# Shaping an antibody Fv against a Zf-CGNR protein

The target was a Zf-CGNR multi-domain protein from Kutzneria sp. CA-103260, possibly just one of its domains.

Target sequence: MVLTTKRLATGRLCLELVATVHGRLGDAPNDDLLDGAAVAQWLAAVGVEIAEAPVADDVSHYVEVREAVCRLVTVSVTGTAEQRGEDVALVNAWARGSAPVPQLRVEERSLVSDTAKPTPRQVLTAVARDAIDLLTTPESARLHQCDGSHCGTVFLDTSRGGRRRWCSSDRCGNRARVAAHRDRHSEV

Starting Fv: VH: QVQLVQSGAEVKKPGASVKVSCKASGYTDEYARSHWVRQAPGQGLEWMGWIFLPGDSTNYAQKFQGRVTMTRDTSISTAYMELSRLRSDDTAVYYCARKALPIKLFYPFPLQYWGQGTLVTVSS VL: DIQMTQSPSSLSASVGDRVTITCRASQSVNRQLNWYQQKPGKAPKLLIYAANNLQSGVPSRFSGSGSGTDFTLTISSLQPEDFATYYCQQDYHDTRTFGQGTKVEIK

Co-folded model of the target and the binder:
């Protein structure tokens, strides 16, 4: 089930949803998903065209699925707790939803996709299926939690050697470099 | 706003079974979980388990494993708890309860909505 | 299962007193600790969720604190309507557990 061809910073659509919370482990986390317009903006940012605008109920469902996926991937990465049965049940329930069926169309002697645009709910079905695929295959061994202080973002490390430390070099990597510089120059 | 309305009080003999219902009205989350909590006379609250309403996934407290069965009928927004092989120490008020929808970024699962309770008396 | 131990099991206090109830978990539950109030013949009522978040409609004299294994419910100035039994409950694990309860009585 492929909803976007855009390169994703975390490597997976389900992890991009988790990344809509910034500074998750800090004192003042920021949530991008404030309302339906914000959900629509996020979908556009990850390269997903939707058949209809998100409604208020969609926001609550996006947040609930996001947090369930976040807990499941965090357990997989850290191994410090047991999976919650209710998170597994929620992801499975969303994964049972319908999704657009792949279709072909001929356009000017070429074959192009004629797959219907997903609804906001069908995107959550795709997110749930993506999470199941990620968590049940060897690719889960490449999951890493960002080294950035207070960040908590999980990403799929596809780098050679498995040495990627931050969800974003421009944000969390730079904050670590600035902090290290400040520590070396800590003077009154 | 969610209202949970439970079935009426029951009197049972030891060895029998009881099935308590919990009907939800008002705002309904199709991905809801229904929890069951009991309280023996003069005693504290005891969590029994939950059922995930869109499927048949359950989690039962170890104490009730093998004696409790939770089911649902989503067409009438109703959850059920059945306790079998009743003993006198199963005399209790049985509550259904549900969590609120997510309010913030952290992982709250508090039981915000409670039914009125169903007294089950087990006596010979 | 995570055992939750409340202290004290009961207490007597006067209107206006500061009341403190503690709850200890047998292992860390991070901040996933809730407090409920129950009056005789009534269903429990949620007071505090996630250790220190006041539920809507609950008076500001109620507060919660703690993380990990040690948690506290405080009533800053006890009122006559605060006669009740108070329960802590962890939801860190899928299998929930309640504390034994603390009965608050007016002197």
């Amino acid at each position: 089930m492929v909803l976007t061809t855009k390169r994703l910073a975390t490597g997976r659509l389900c992890l991009e949803l988790v990344a809509t919370v910034h500074g998750r482990l800090g004192d003042a986390p920021n949530d991008d998903l404030l309302d339906g317009a914000a959900v629509a903006q996020w979908l556009a940012a990850v390269g997903v065209e939707i058949a209809e605008a998100p409604v208020a109920d969609d926001v609550s469902h996006y947040v609930e699925v996001r947090e369930a996926v976040c807990r499941l991937v965090t357990v997989s990465v850290t191994g410090t707790a047991e999976q919650r049965g209710e998170d597994v049940a929620l992801v499975n329930a969303w994964a049972r939803g319908s999704a657009p069926v792949p279709q072909l169309r001929v356009e000017e002697r070429s074959l192009v996709s004629d797959t219907a645009k997903p609804t906001p709910r069908q995107v959550l079905t795709a997110v749930a299926r993506d999470a199941i695929d990620l968590l049940t295959t060897p690719e889960s061994a490449r999951l890493h939690q960002c080294d950035g202080s207070h960040c908590g973002t999980v990403f799929l490390d596809t780098s050679r050697g498995g040495r990627r430390r931050w969800c974003s070099s421009d944000r969390c990597g730079n904050r670590a470099r600035v902090a290290a510089h400040r520590d070396r120059h800590s003077e009154v | 706003q969610v209202q949970l309305v439970q079935s009426g009080a029951e009197v049972k003999k030891p060895g029998a079974s009881v099935k308590v219902s919990c009907k939800a009205s008002g705002y309904t989350d199709e991905y809801a979980r229904s929890h069951w909590v009991r309280q023996a006379p003069g005693q504290g609250l005891e969590w029994m388990g939950w059922i995930f309403l869109p499927g048949d996934s359950t989690n039962y407290a170890q104490k009730f494993q093998g004696r409790v069965t939770m089911t649902r009928d989503t067409s009438i927004s109703t959850a059920y708890m059945e306790l079998s092989r009743l003993r006198s120490d199963d005399t209790a008020v049985y509550y259904c309860a549900r969590k609120a929808l997510p309010i913030k970024l952290f992982y709250p699962f508090p039981l915000q909505y409670w039914g009125q309770g169903t007294l089950v008396t087990v006596s010979s | 299962d995570i055992q939750m131990t409340q202290s004290p099991s009961s207490l007597s206090a006067s209107v206006g007193d500061r009341v403190t109830i503690t709850c200890r978990a047998s292992q860390s539950v991070n901040r996933q600790l809730n407090w409920y109030q129950q009056k005789p013949g009534k269903a429990p009522k949620l007071l505090i969720y996630a250790a220190n978040n006041l539920q809507s409609g609950v008076p500001s004299r109620f507060s919660g604190s703690g993380s990990g294994t040690d948690f506290t419910l405080t009533i800053s100035s006890l009122q006559p309507e605060d006669f009740a039994t108070y329960y802590c409950q962890q939801d860190y694990h899928d299998t929930r557990t309640f504390g034994q309860g603390t009965k608050v009585e007016i002197k």

Antibody residues are marked HC (heavy chain) or LC (light chain) and numbered sequentially along each chain; unmarked residues belong to the target. All structures and outcomes here were computed, not measured.

The site combined a helix bearing E64, E67 and R71, a stretch from R84 through E86 to the largely nonpolar A89, L90, A93 and W94, nearby R121, and a loop around P29 and D31. The starting Fv, which served as the initial working design, met it with all three HC CDRs and CDR-L3.

## Trial 1: HC S57→N/HC Y107→S/LC D94→E

This trio was expected to weaken the complex. In CDR-H3, HC Y107 had packed against E67 and R71, which serine hardly reached, and that lost surface was the likeliest cost. HC N57 settled against A89, while LC E94 kept the hydrogen bonds to the G85 and E86 backbone.

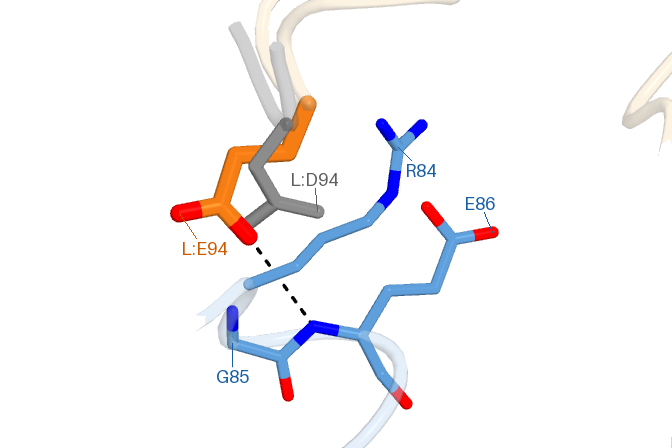
LC D94→E beside R84, G85 and E86, with the old side chain gray, the new one orange and the target blue. Dashes in these pictures mark polar contacts in a single prediction; the text counts only contacts that most of the models share.

## Trial 2: HC G55→N/HC K99→N/HC L105→T

The predicted interaction was essentially unaffected, and the working design stayed. HC position 99 lost its salt bridge to E64, and position 105 its packing on V21, P29 and D31. Gains may have offset this: HC N55 hydrogen-bonded to the A89 backbone, and HC F106 picked up V21, D31 and E67.

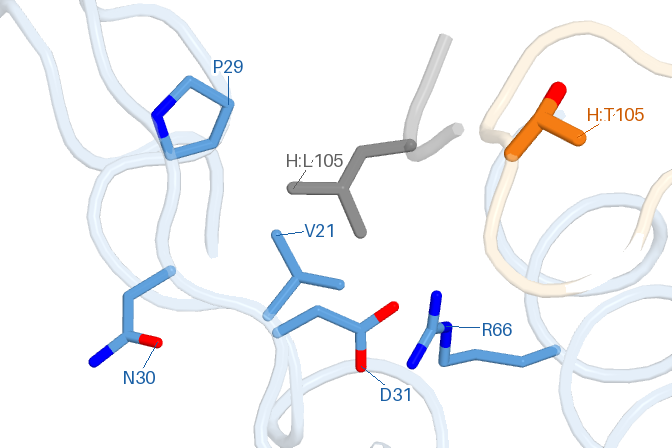
HC L105→T with V21, P29, N30, D31 and R66.

## Trial 3: HC Y31→F/HC F52→Y/HC P54→L

The model expected binding to fall sharply. The original residues, in CDR-H1 and CDR-H2, had together covered A89, L90, A93 and W94. A new hydroxyl or a bulkier leucine might have disturbed that fit, but with no reliable pose the cause remained open.

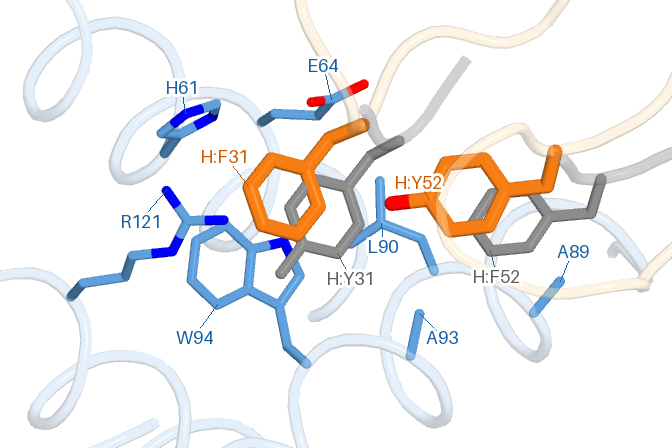
HC Y31→F and HC F52→Y with H61, E64, A89, L90, A93, W94 and R121.

## Trial 4: HC R33→F/HC P102→A/LC D94→E

In silico, these mutations raised affinity, and all were carried into the working design. HC R33 had formed salt bridges with E64 and E86; phenylalanine instead packed on E86 and A89. Exposed salt bridges pay heavily for shedding water, so a ring may have been the better bargain, though no trial isolated it. HC A102 gave up the proline's contacts with V63 and E64, and LC E94 still held R84 and the G85 backbone.

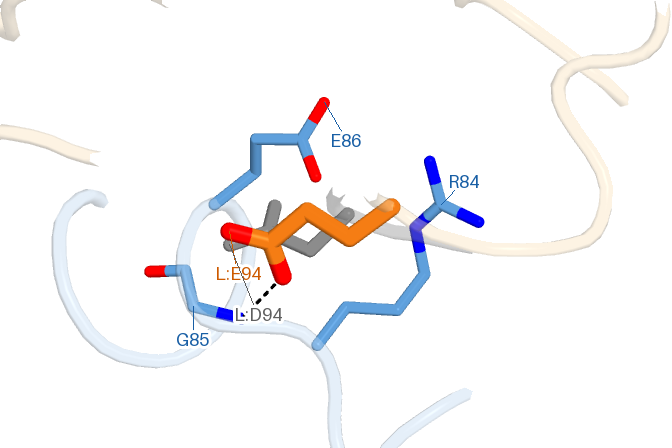
LC D94→E with R84, G85 and E86.

## Trial 5: HC F33→L/HC F109→L/LC Y92→S

Judged against the working design, this set diminished predicted binding. HC L33 no longer reached A89, and HC L109 lost the ring's packing on R71, R84 and E86. Flat aromatic faces lie well along long charged side chains, which leucine probably could not imitate. LC S92 retained the backbone hydrogen bond to R84.

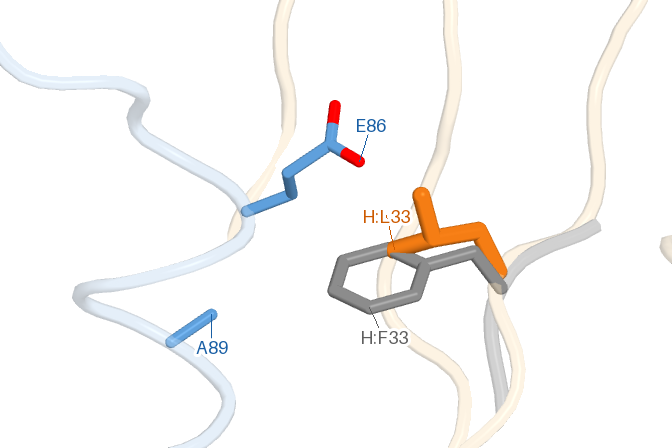
HC F33→L with E86 and A89.

## Trial 6: HC Y31→F/HC F106→L/HC P108→L

These mutations were expected to leave the complex about as stable, and were not kept. HC F31 held L90, A93 and W94 and added R121, suggesting that the hydroxyl was dispensable. HC L106 covered V21 and P29 as phenylalanine had, and HC position 108 exchanged R71 for E64 and E67.

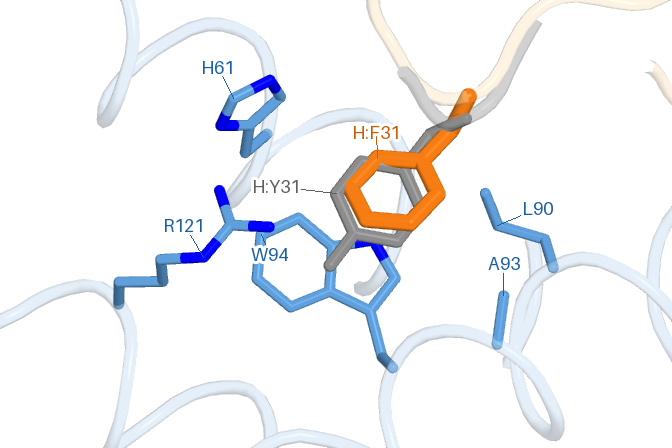
HC Y31→F with H61, L90, A93, W94 and R121.

## Trial 7: HC W50→D/HC S57→T/LC R96→Y

The modelled interaction suffered badly, and no trustworthy pose emerged. HC W50 had rested on G85 and E86, and LC R96 had paired with E86. Removing that counter-charge while introducing an acid nearby plausibly made the glutamate costly to bury. HC S57 had only grazed A89.

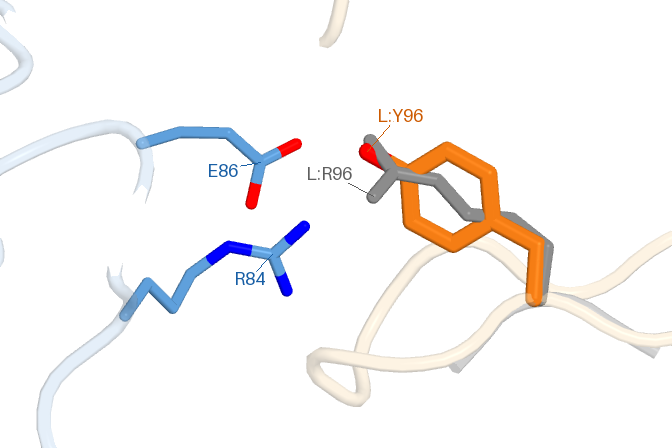
LC R96→Y with R84 and E86, the variant overlaid on the earlier pose.

## Trial 8: HC S57→Y/HC L105→S/HC F109→D

Here the model expected binding to fall. HC D109 gained a salt bridge to R84, but surrendered the ring's packing and sat close to the like-charged E86, probably a poor exchange. HC Y57 packed on A89, and HC position 105 remained marginal.

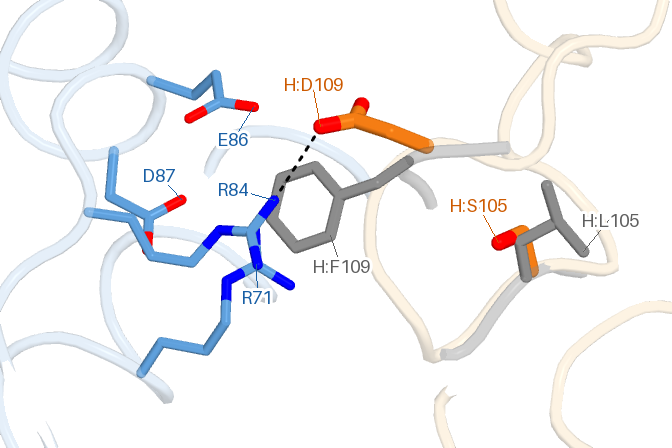
HC F109→D and HC L105→S, with R71, R84, E86 and D87.

## Trial 9: HC Y31→R/HC F106→Y/HC F109→K

In silico, this combination lowered affinity. HC R31 kept W94 but lost L90 and A93, and brought a positive charge near R121. HC K109 traded its packing for a salt bridge to E64, while HC K99 switched to E86; HC Y106 lost V21. Again, ion pairs seemed not to repay lost aromatic surface.

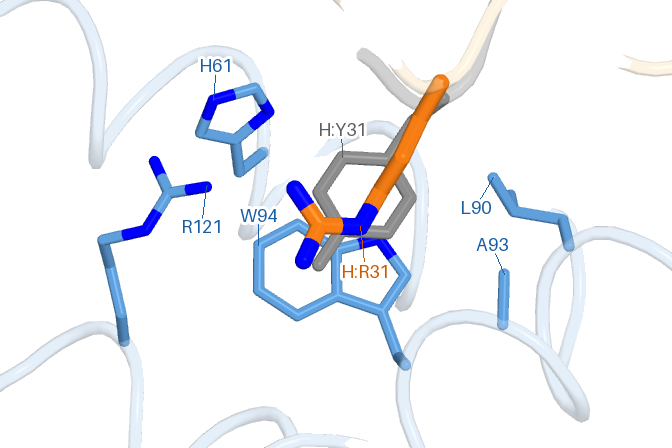
HC Y31→R with H61, L90, A93, W94 and R121.

## Trial 10: HC K99→Y/LC D91→Y/LC Y92→W

Relative to the working design, predicted binding was greatly diminished. HC Y99 lost the E64 salt bridge, while both CDR-L3 positions kept their backbone hydrogen bonds to R84. Since trial 2 had tolerated losing that bridge, the contacts did not explain so large a drop; crowding by larger rings was one possibility.

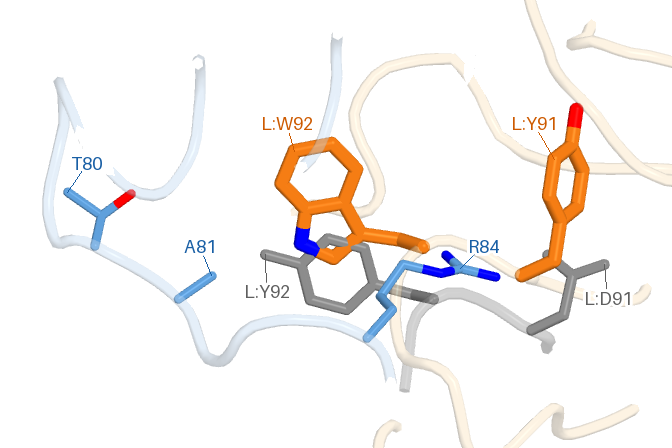
LC Y92→W and LC D91→Y with T80, A81 and R84.

## Trial 11: HC Y31→F/HC S57→D/HC L105→P

This set was expected to strengthen the complex, and it became the working design. HC F31 added H61 and R121 to its nonpolar contacts, HC D57 packed on A89, and HC P105 met P29 where leucine had only brushed E67. Nearby, HC L101 and HC A102 engaged E64, and the alanine also touched V63. Proline may have steadied CDR-H3; because HC Y31→F had appeared in a neutral trial, it could not simply take the credit.

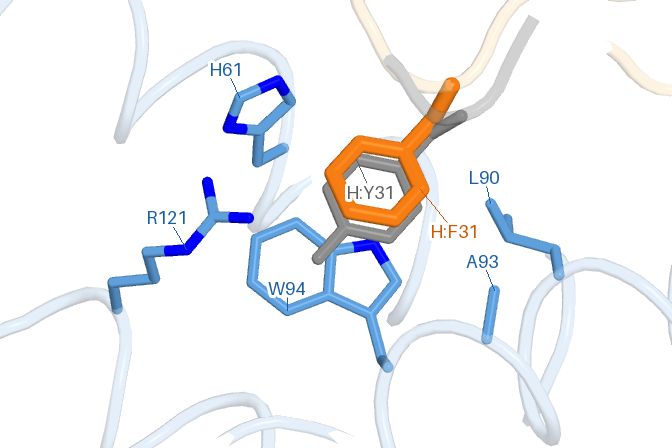
HC Y31→F with H61, L90, A93, W94 and R121.

## Trial 12: HC F31→L/HC F33→D/HC Y107→A

The predicted interaction suffered severely, leaving no dependable pose. Three rings went at once, including HC Y107, which by now packed on V21, D31, V63 and E67 and hydrogen-bonded to D31. An aspartate at HC position 33 would presumably also have faced repulsion from E86.

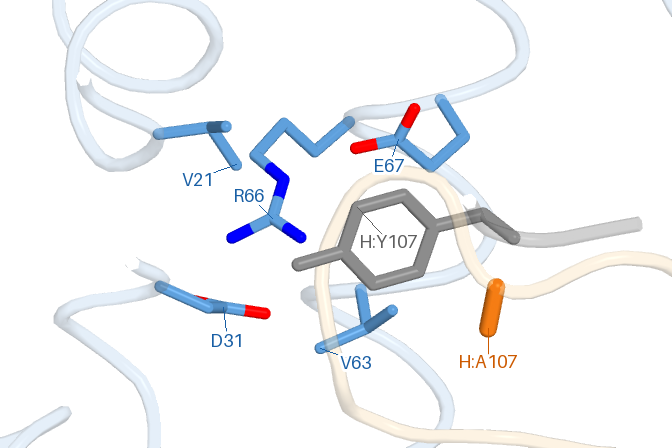
HC Y107→A with V21, D31, V63, R66 and E67, the variant overlaid on the earlier pose.

## Trial 13: HC D29→F/HC F33→Y/HC Y107→N

For these mutations, the model expected weaker binding. HC N107 made no lasting contact, echoing the earlier small replacements there. HC F29 forfeited the aspartate's hydrogen bond to H61, and HC Y33 exchanged packing on A89 for a hydrogen bond to the E86 backbone.

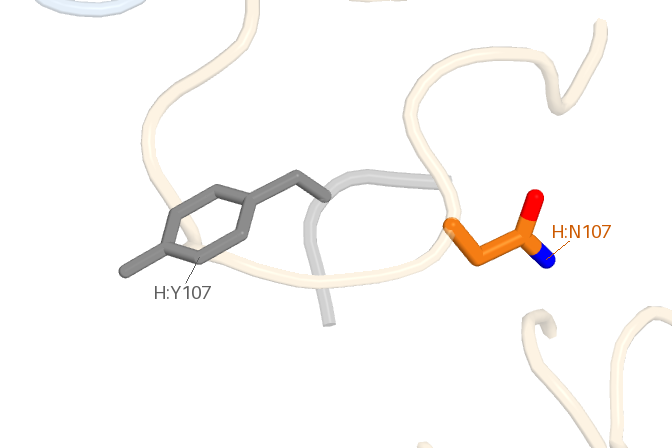
HC Y107→N, with the old binder overlaid on the new pose and no target residue near enough to draw.

## Trial 14: HC F31→Y/HC F109→Y/LC D91→T

In silico, affinity declined. Both added hydroxyls found partners, HC Y31 with R121 and HC Y109 with R71 and D87, and LC T91 kept the backbone bond to R84. However, HC position 31 lost its packing on H61 and R121, and HC Y27, HC L101 and HC K104 each shed packing too. The new hydrogen bonds apparently did not compensate.

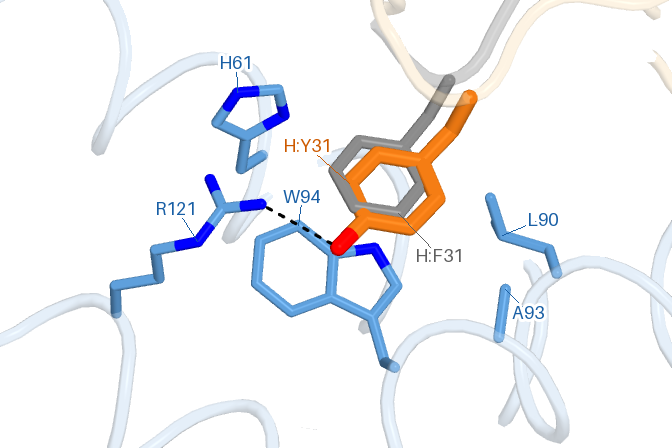
HC F31→Y with H61, L90, A93, W94 and R121.

## Trial 15: HC K99→A/LC R31→H/LC D91→W

Compared with the working design, this variant had much poorer predicted binding. Salt bridges from HC K99 to E64 and from LC R31, in CDR-L1, to D27 both vanished. LC W91 kept the backbone bond to R84, but the pose shifted and HC F31 lost H61 and R121. Lost charge pairing and added bulk may both have contributed.

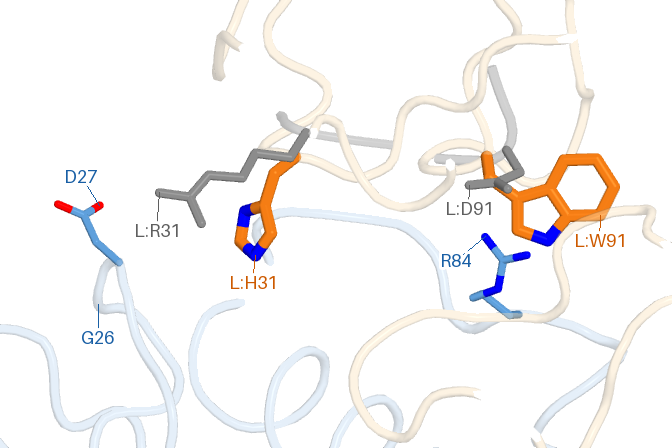
LC D91→W and LC R31→H with G26, D27 and R84.

## Trial 16: HC Y27→G/HC F52→Y/LC R96→Y

These changes were expected to weaken the complex greatly. HC G27 lost the hydrogen bond and packing with target D57, and LC Y96 reduced the E86 salt bridge to a hydrogen bond and packing. HC Y52 gained a hydrogen bond to W94, but the Fv shifted and HC F31 came off L90 and A93. Both tyrosine mutations had also featured in earlier large losses, though never alone.

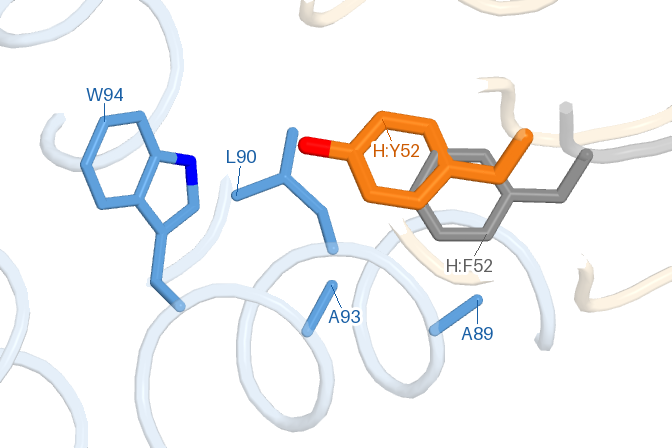
HC F52→Y with A89, L90, A93 and W94.

## Trial 17: HC F31→L/HC F106→W/LC D91→G

The modelled interaction suffered heavily. HC L31 reached only L90 and W94, the pose moved, and HC F52 slipped off L90, suggesting that leucine underfilled the patch. HC W106 still packed on P29. LC G91 preserved the backbone bond to R84, although glycine may have loosened the loop.

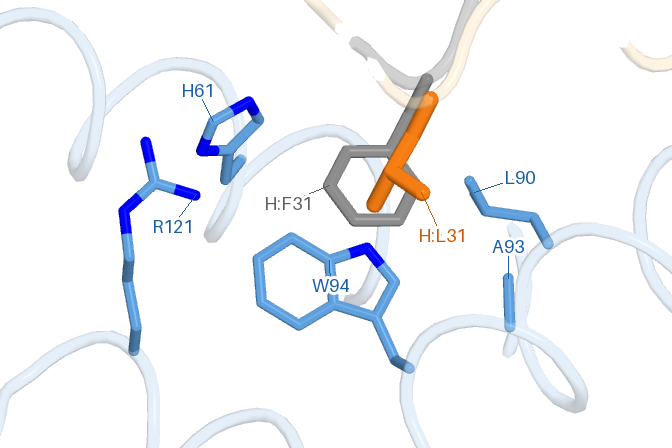
HC F31→L with H61, L90, A93, W94 and R121.

## What this target wants

The best design came from trial 11. It carried HC Y31→F/HC R33→F/HC S57→D/HC P102→A/HC L105→P/LC D94→E and was predicted to bind better than the start, with a confidently modelled interface.

Final Fv: VH: QVQLVQSGAEVKKPGASVKVSCKASGYTDEFAFSHWVRQAPGQGLEWMGWIFLPGDDTNYAQKFQGRVTMTRDTSISTAYMELSRLRSDDTAVYYCARKALAIKPFYPFPLQYWGQGTLVTVSS VL: DIQMTQSPSSLSASVGDRVTITCRASQSVNRQLNWYQQKPGKAPKLLIYAANNLQSGVPSRFSGSGSGTDFTLTISSLQPEDFATYYCQQDYHETRTFGQGTKVEIK

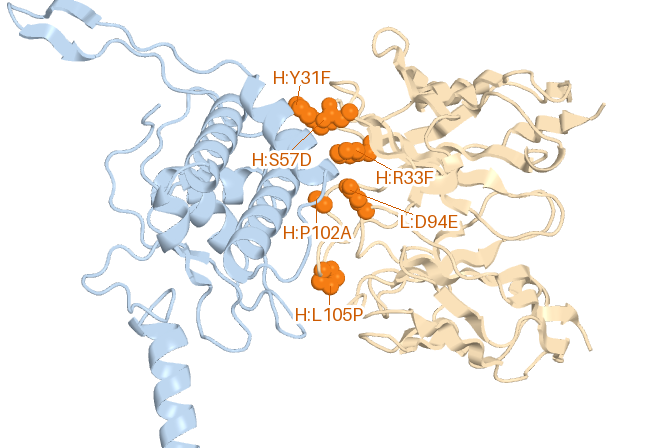
The final complex, with the target pale blue, the Fv pale orange and side chains differing from the start as orange spheres.

Although mutations always came in groups, the predictions favored a consistent aromatic core: phenylalanines at HC positions 31, 33 and 52 over the surface from E86 to W94, HC W50 on G85 and E86, HC Y107 spanning V21, D31, V63 and E67, and HC F109 against R71 and R84. HC positions 105 and 106 looked more forgiving.

Around that core, they favored keeping LC R96 opposite E86, HC Y27 at target D57, and the salt bridges from HC E30, HC K99, HC K104 and LC R31 to R121, E64, D31 and D27, respectively. Aspartate also looked safest at LC position 91: every variant replacing it lost ground, even though the backbone bond survived.

The predictions argued against shrinking the core rings, replacing them with charges, adding acids near E86, or accepting a new hydrogen bond at the expense of packing.